Researcher: The target is a 2Fe-2S iron-sulfur cluster-binding protein from Novosphingobium.

Target sequence: MTKVTFQLHDGTTRTIEAGPDTNLMRVAVENDVPGINGECNGCTTCATCKVQVAESWYARLPEADEIEDSLLEDTAPRTRLSCQIAITPDLDGLTVAVPISQYA

Starting binder: SMRWRMLARIILEQMMLLDYAVKKHPGSKPYRRLSYRITRLFNQLMIAAGVEDEAEFKLRLNYIDRHLRKVIIDYIAVQNQ

Modelled complex:
């Protein structure tokens, strides 16, 4: 089990234990974390799962591929698409900030 | 409101024209990156079209319009290289 922490816009945090064979977006949506929509189920291009990765974690994640990187154009520093972050044991303690809205 | 529906149609027309122009350069990485961004905005527009709440609809359209403007600016920059 891997513990992941979502820092919500209102300043509260939510730590969730996740099993394997899922991604960070799935964890957020299944646990009703506000601010992550995941609206393009099966579509790779909607970018409604943006999170800002904690500075201590950002460089440790696999690099974004060409599609994700182009969709992150004009986003805040350390932004990743949470659907592209697979849950693995080496991510235990991963911390991300969630925006108030994917459309703000 | 009628004004917001008109904006959505203008956005869609601009997206389609831009998409057509960008796809003339299939082997070009800068144009390919623009294409991914346009596709994202199109998907967001299609989802917004189904939103019933007027305030949420307006919020989504404003977001899409702002980002389409950025893509257009970047498109012009790519053309000048």
């Amino acid at each position: 089990m891997t513990k992941v922490t979502f820092q919500l816009h209102d300043g509260t945090t939510r730590t969730i234990e996740a099993g394997p064979d899922t991604n960070l977006m799935r964890v957020a949506v299944e646990n009703d974390v506000p601010g992550i929509n995941g609206e393009c189920n099966g579509c790779t291009t909607c970018a409604t799962c943006k999170v800002q990765v904690a500075e201590s974690w950002y460089a440790r994640l696999p690099e974004a591929d060409e599609i994700e990187d182009s969709l992150l154009e004009d986003t805040a520093p350390r932004t990743r698409l949470s659907c592209q972050i697979a849950i693995t044991p080496d991510l235990d303690g991963l911390t991300v900030a969630v925006p108030i809205s994917q459309y703000a | 409101s009628m004004r917001w529906r008109m904006l959505a149609r203008i956005i869609l027309e601009q997206m389609m024209l831009l998409d057509y122009a960008v796809k003339k350069h299939p082997g070009s990485k800068p144009y390919r990156r623009l294409s991914y961004r346009i596709t994202r905005l199109f998907n967001q527009l299609m989802i917004a079209a189904g939103v019933e709440d007027e305030a949420e609809f307006k919020l989504r359209l404003n977001y899409i319009d702002r980002h389409l403007r950025k893509v257009i600016i970047d498109y012009i920059a790519v053309q000048n290289q």

Modeller: Every structure and binding effect we discuss is computed rather than measured.

Researcher: The first candidate makes R33K, I47L and Y63M in the binder. Arg33 forms salt bridges with target Asp69 and Glu73, Ile47 rests against target Glu39, and Tyr63 against target Tyr103. Say whether these replacements raise predicted binding.

Modeller: They don't; they lower it sharply. No reliable bound arrangement emerges, so contacts cannot single out a cause. The starting binder remains the reference, meaning the best design so far.

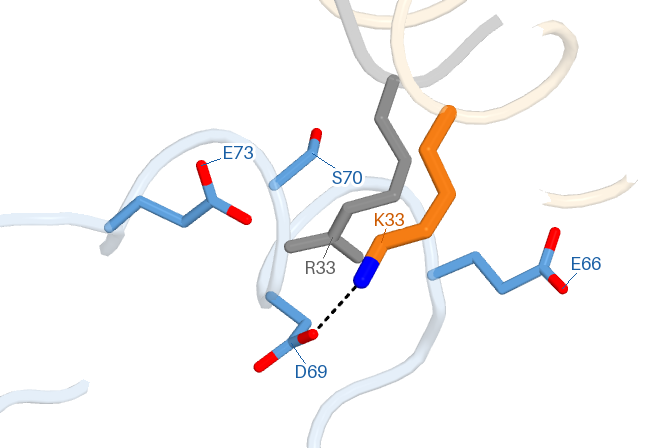
Binder R33K, with the old side chain in gray, the new one in orange, and target Glu66, Asp69, Ser70 and Glu73 in blue. Throughout, dashed lines are the polar contacts of just the one model drawn; only those that persist from model to model count as bonds in the text.

Researcher: Arg37, on the binder's second helix, lies against target Glu73 and pairs with target Asp74. Indicate whether R37K raises, lowers or preserves predicted binding.

Modeller: It raises it, and this candidate becomes the reference. Lys37 forms its salt bridge with Glu73 instead, while binder Lys70 leaves target Asp74. The shorter cation may suit Glu73 in this setting.

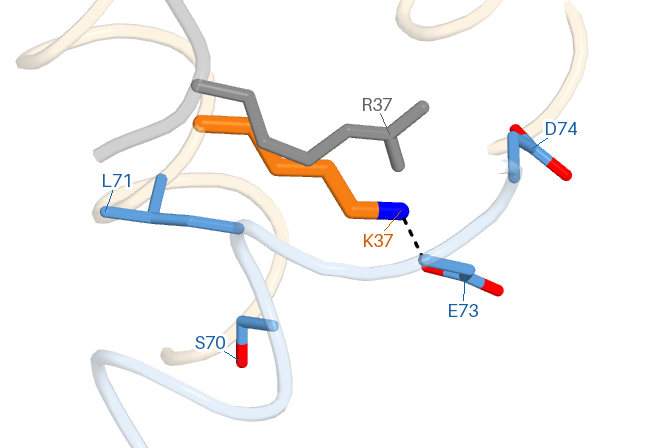
Binder R37K beside target Ser70, Leu71, Glu73 and Asp74.

Researcher: Binder Lys29 grazes target Glu66, Gln44 hydrogen-bonds to the backbone of target Cys46, and Ile47 now just brushes target Cys40. Do K29S, Q44I and I47M together impair binding?

Modeller: No; predicted binding is left intact, and the reference stays. Ile44 trades the hydrogen bond for contact with target Tyr103, and Met47 meets target Glu39. Binder Arg40 gains hydrogen bonds to the target backbone while binder Arg60 loses its bond to Tyr103, so gains and losses may cancel.

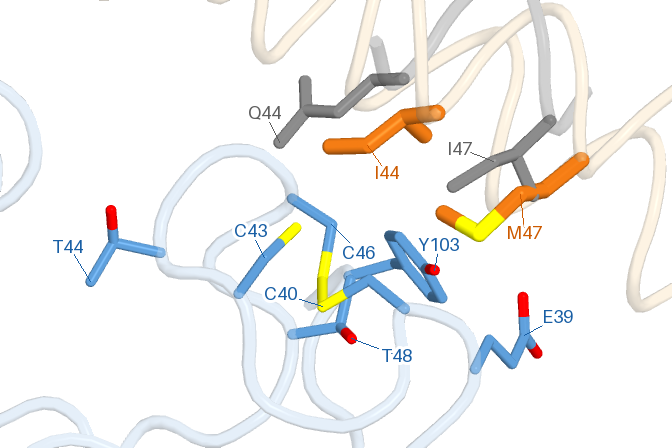
Binder Q44I and I47M near target Glu39, Cys40, Cys46 and Tyr103.

Researcher: In the reference, second-helix Arg40 leans on target Leu71. Say whether R40M raises predicted binding.

Modeller: It does, and Met40 joins Lys37 in the reference. It nestles against target Thr45, Cys46, Ala47 and Leu71. This uncharged patch, with target Lys50 nearby, probably suits a flexible neutral side chain better than a positive one.

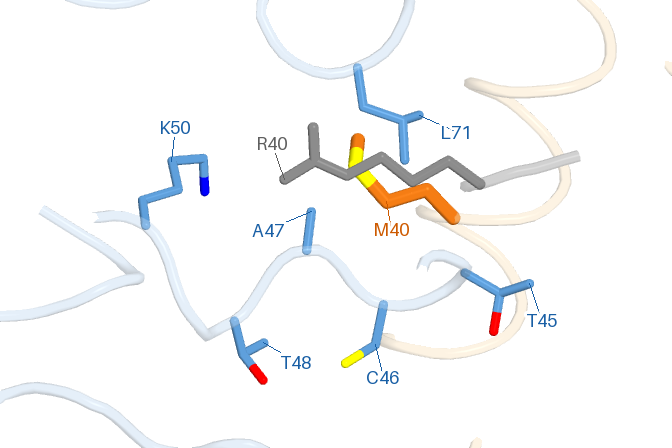
Binder R40M among target Thr45, Cys46, Ala47, Lys50 and Leu71.

Researcher: Binder Ile47 touches target Glu39, while Leu59 and Tyr63 on the third helix touch target Tyr103. Do I47R, L59V and Y63R raise, lower or preserve predicted binding?

Modeller: They lower it greatly, leaving no trustworthy model of the complex. Disrupted packing around Tyr103 is plausible, but no single replacement can be blamed.

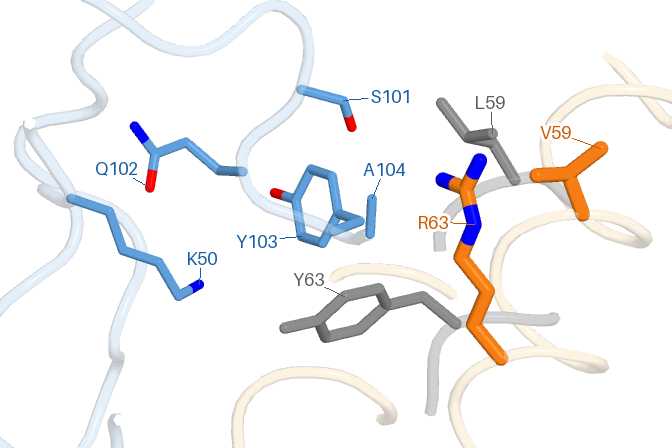
Binder Y63R and L59V near target Lys50, Gln102 and Tyr103.

Researcher: Binder Glu56, on the third helix, only skims target Tyr103. Does E56D impair binding?

Modeller: No; computed binding holds level, and the reference keeps Glu56. The shorter aspartate makes no lasting target contact, suggesting a peripheral position.

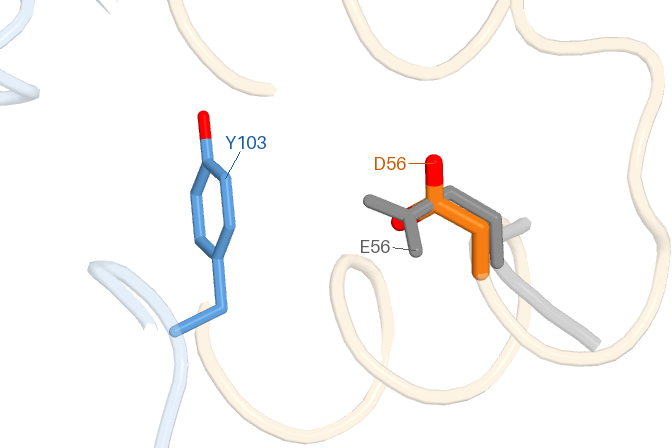
Binder E56D beside target Tyr103.

Researcher: Next come S35G, K37R and Q44L. Binder Ser35 has no stable target partner, Lys37 pairs with target Glu73, and Gln44 contacts target Tyr103 and the Cys46 backbone. Say whether the set raises predicted binding.

Modeller: It does, and all three enter the reference. Gly35 stays out of contact, Leu44 lies against Cys46, and the restored Arg37 spans target Ser70 and Glu73 and pairs with target Asp74. Binder Asn43 gains a hydrogen bond to the backbone of target Thr45, and binder Lys70 returns to Asp74. Nonpolar packing at Cys46 may help, but the credit cannot be divided.

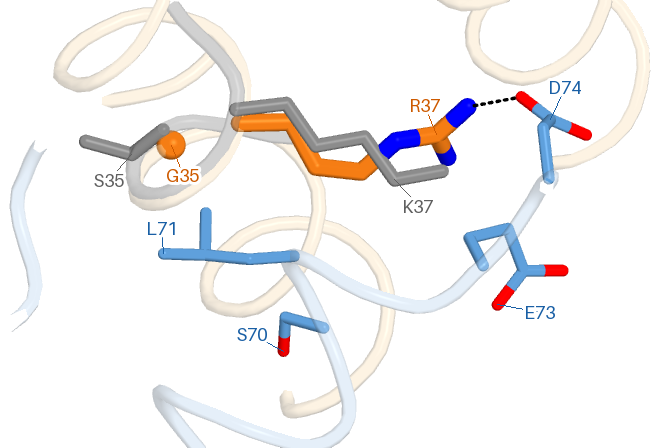
Binder K37R and S35G with target Ser70, Leu71, Glu73 and Asp74.

Researcher: On the binder's second helix, Arg33 bridges target Asp69 and Glu73 and hydrogen-bonds to target Ser70. Indicate whether R33W raises, lowers or preserves predicted binding.

Modeller: It lowers it steeply. Tryptophan covers those residues and target Glu66, but without the salt bridges or hydrogen bond. Bulk apparently cannot replace charge on this acidic helix.

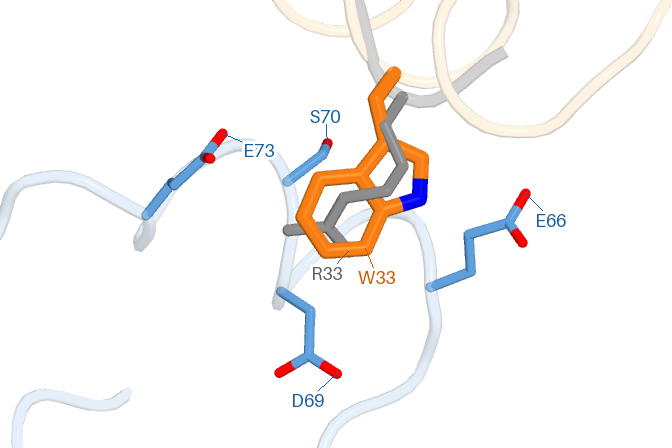
Binder R33W facing target Glu66, Asp69, Ser70 and Glu73.

Researcher: Binder Thr39 brushes target Thr45, Met40 covers target Thr45 through Ala47 and Leu71, and Lys70 touches target Asp74. Do T39L, M40Y and K70L impair binding?

Modeller: Yes, predicted binding is impaired. Leu39 has no lasting contact, and Leu70 still meets Asp74. Tyr40 hydrogen-bonds to target Lys50 but leaves Thr45 and Cys46, while binder Arg33, Tyr36 and Asn43 lose hydrogen bonds. The ring may be too bulky, though its effect is not isolated.

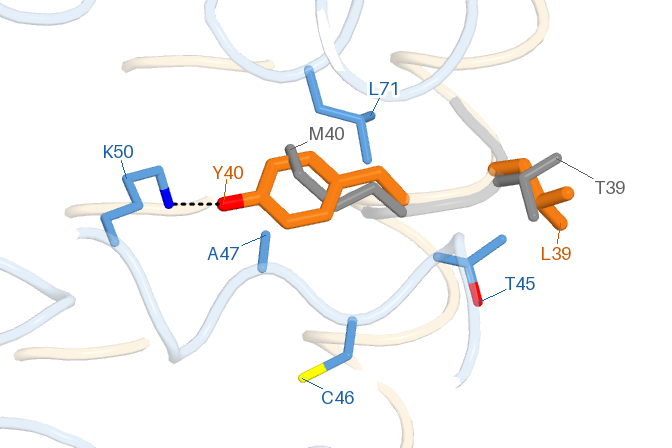
Binder M40Y and T39L near target Thr45, Cys46, Ala47, Lys50 and Leu71.

Researcher: With binder Met40 on that same patch, say whether M40I alone raises predicted binding.

Modeller: It doesn't; it lowers it sharply. Ile40 keeps target Thr45, Cys46 and Leu71 but misses Ala47, and binder Arg33 loses its bond to target Ser70. Branching near the backbone may fit poorly, although these modest contact changes hardly explain so large a drop.

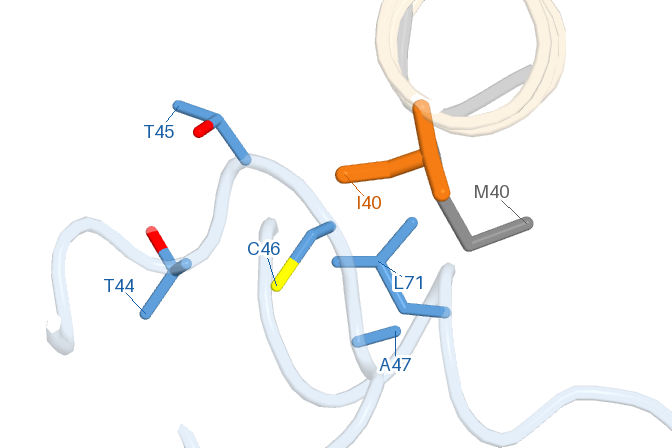
Binder M40I among target Thr45, Cys46, Ala47 and Leu71.

Researcher: Back to binder Arg33, which pairs with target Asp69 and Glu73. Does R33H raise, lower or preserve predicted binding?

Modeller: It lowers it greatly. His33 touches target Glu66 and Ser70 and hydrogen-bonds to Glu73, but forms no salt bridge. Histidine is probably too short and too seldom charged to stand in for arginine.

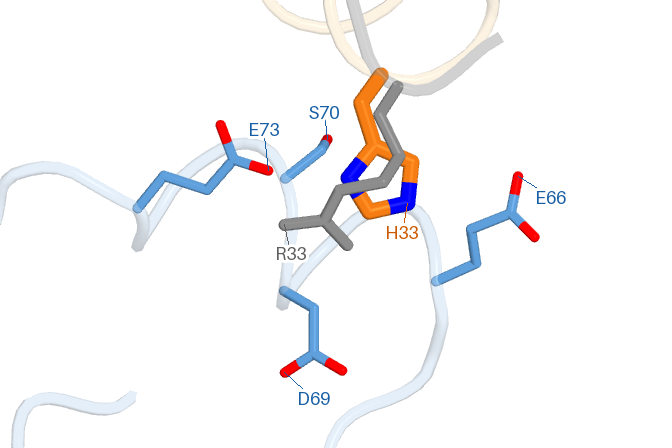
Binder R33H facing target Glu66, Asp69, Ser70 and Glu73.

Researcher: M40N puts a polar amide where binder Met40 meets target Thr45 through Ala47 and Leu71. Does it impair binding?

Modeller: No; modelled binding is about the same, and the reference keeps Met40. Asn40 retains Leu71 and hydrogen-bonds to the Thr45 and Cys46 backbone, while binder Asn43 loses its bond to that backbone. The new bonds seem to compensate for lost packing, so fit may matter more here than hydrophobicity.

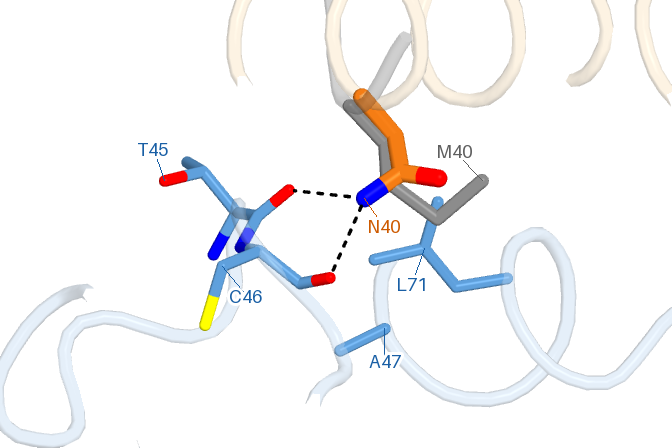
Binder M40N among target Thr45, Cys46, Ala47 and Leu71.

Researcher: Binder Arg37 lies along target Ser70 and Glu73 and pairs with target Asp74. Say whether R37Y raises predicted binding.

Modeller: It doesn't; it lowers it. Tyr37 rests on target Leu71 instead. Binder Lys70 takes up a salt bridge with Asp74, apparently without making up for the missing cation.

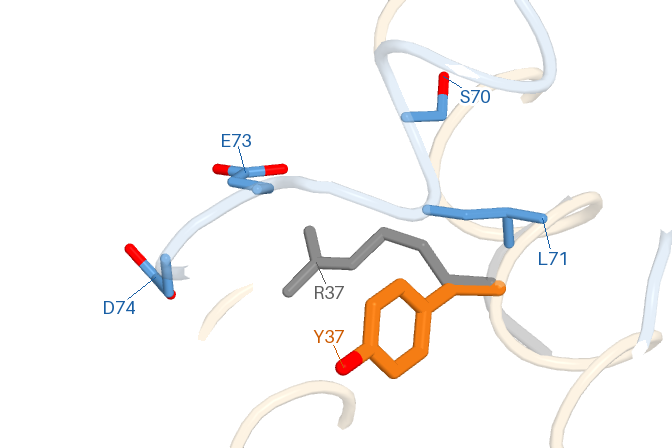
Binder R37Y beside target Ser70, Leu71, Glu73 and Asp74.

Researcher: Now R37Y comes with Y36I and K70R. Binder Tyr36 hydrogen-bonds to target Glu66 and contacts target Ile67 and Ser70, while Lys70 touches target Asp74. Indicate whether the combination raises, lowers or preserves predicted binding.

Modeller: It lowers it. Ile36 exchanges Glu66 for target Leu71, Tyr37 meets target Leu71 and Glu73, and Arg70 pairs with Asp74. R37Y alone gives a comparable decline, so the other replacements appear to offer no rescue.

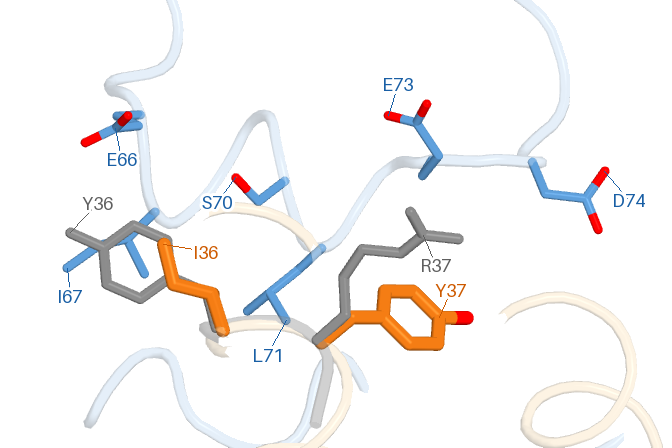
Binder Y36I and R37Y along target Glu66, Ile67, Ser70, Leu71 and Glu73.

Researcher: Binder Leu59 sits against target Tyr103. Does L59K impair binding?

Modeller: No; predicted binding is left intact, and the reference is unchanged. Lys59 keeps the Tyr103 contact and adds a hydrogen bond to target Ser101. Its hydrocarbon stem probably does leucine's job.

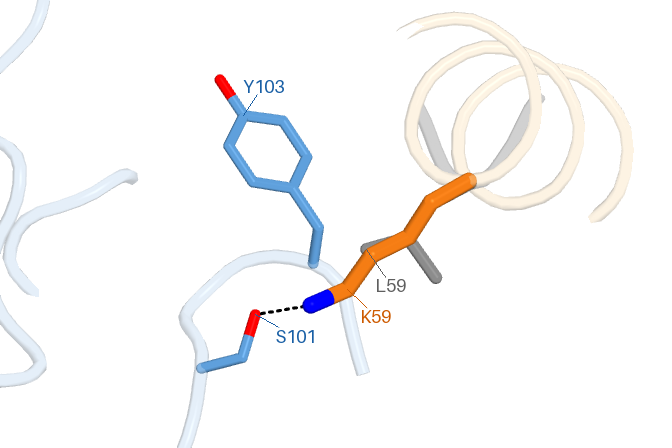
Binder L59K beside target Ser101 and Tyr103.

Researcher: Binder Arg33 and Arg37 together engage target Asp69, Glu73 and Asp74, while binder His67 has no stable partner. Say whether R33H, R37T and H67L raise predicted binding.

Modeller: They don't; they lower it steeply. His33 touches target Glu66 and Ser70, Thr37 scarcely reaches the target, and Leu67 stays clear. Binder Tyr63 also loses a hydrogen bond to target Lys50. The missing arginine salt bridges are the likely cause, and R33H alone is already very costly.

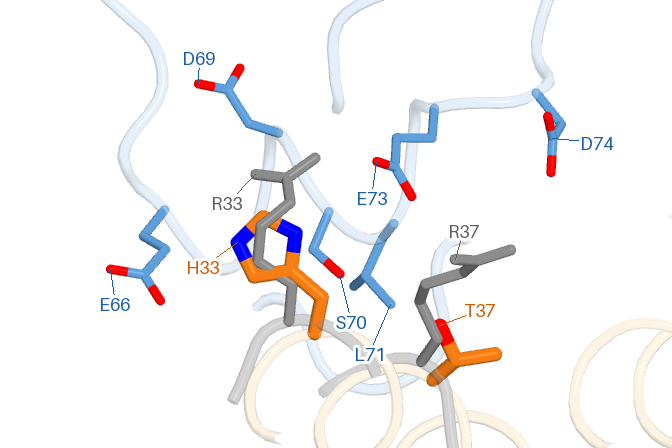
Binder R33H and R37T along target Glu66, Asp69, Ser70, Glu73 and Asp74.

Researcher: R33E, R37Y and R60M change those same arginines plus third-helix Arg60, which pairs with target Glu39 and hydrogen-bonds to target Tyr103. Do they raise, lower or preserve predicted binding?

Modeller: They lower it greatly, and the binder cannot be placed reliably. Removing three cations and adding an acid probably makes a poor match for this acidic surface.

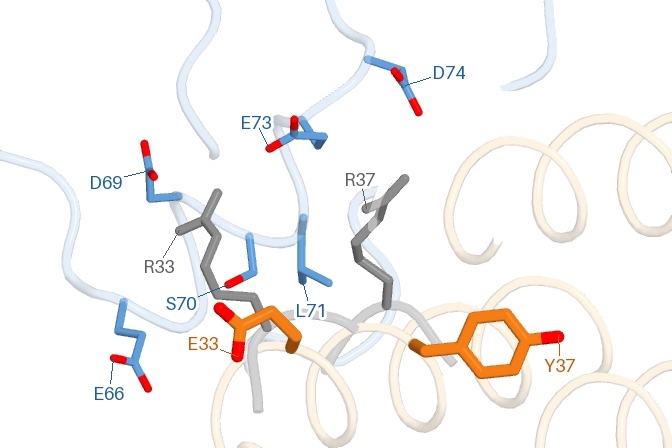
Binder R33E and R37Y, overlaid on the reference pose, near target Asp69, Glu73 and Asp74.

Researcher: Second-helix Arg32 forms a salt bridge with target Glu66. Does R32I impair binding?

Modeller: No; computed binding is about level, and the reference keeps Arg32. Ile32 makes no lasting contact and binder Tyr36 leaves Glu66, but binder Arg33 picks up a salt bridge there, which may compensate.

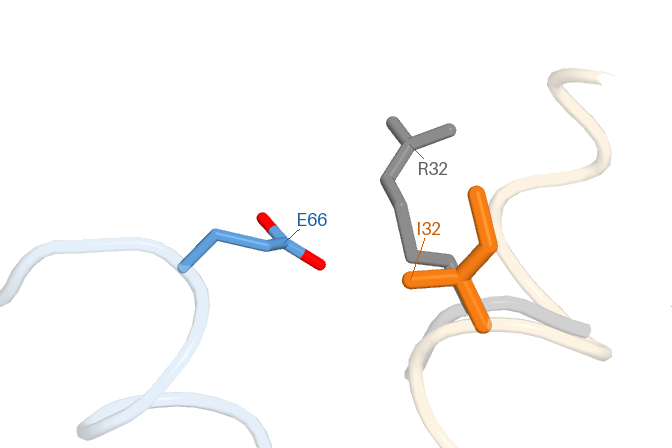
Binder R32I beside target Glu66.

Researcher: R37E reverses the charge of binder Arg37, the partner of target Asp74. Say whether it raises predicted binding.

Modeller: It doesn't; it lowers it. The salt bridge and packing disappear, and Glu37 sits near target Glu73, where like charges presumably repel.

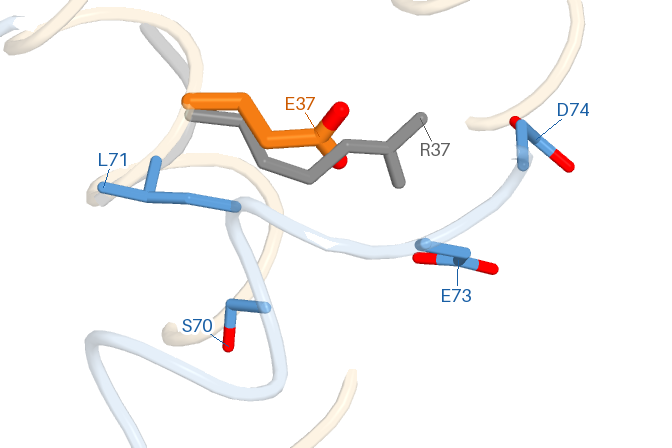
Binder R37E beside target Ser70, Leu71, Glu73 and Asp74.

Researcher: Which design is best overall?

Modeller: The reference carrying S35G, R40M and Q44L, with position 37 back at arginine. Its predicted binding is far better than the starting binder's, and its interface is modelled with confidence.

Final binder: SMRWRMLARIILEQMMLLDYAVKKHPGSKPYRRLGYRITMLFNLLMIAAGVEDEAEFKLRLNYIDRHLRKVIIDYIAVQNQ

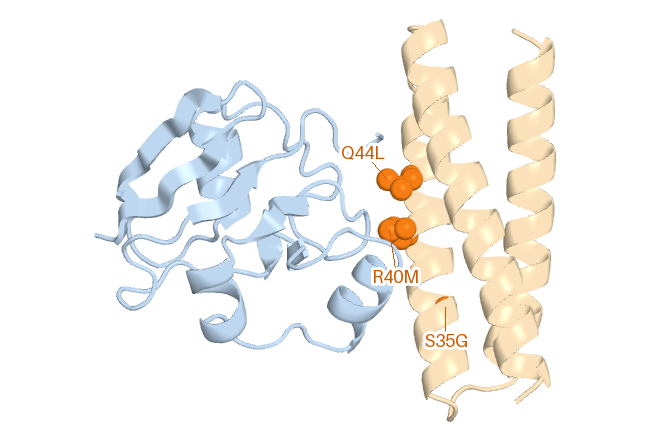
The whole final complex, with the target pale blue, the binder pale orange, and side chains that differ from the start as orange spheres.

Researcher: What does this target want from a binder?

Modeller: The predictions favor long, positive side chains facing the target's acidic helix at Asp69, Glu73 and Asp74. Binder Arg33 is the clearest case, since every candidate replacing it fares far worse. Binder position 37 takes arginine or lysine, whereas tyrosine and glutamate are disfavored.

Against target Thr45 through Ala47 and Leu71, they favor a neutral residue at binder position 40, either methionine for packing or asparagine for backbone hydrogen bonds. Arginine, especially isoleucine, and possibly tyrosine are best avoided there. Nearby, the best design has Asn43 bonding to target Thr45 and Leu44 against target Cys46.

That design also keeps Tyr36 on target Glu66, Ile47 and Arg60 on target Glu39, and Arg60 and Tyr63 on target Tyr103. These change only in combinations, so their individual worth is uncertain. Binder positions 32, 56 and 59 each tolerate the one replacement tried alone, and look like the freer places to vary.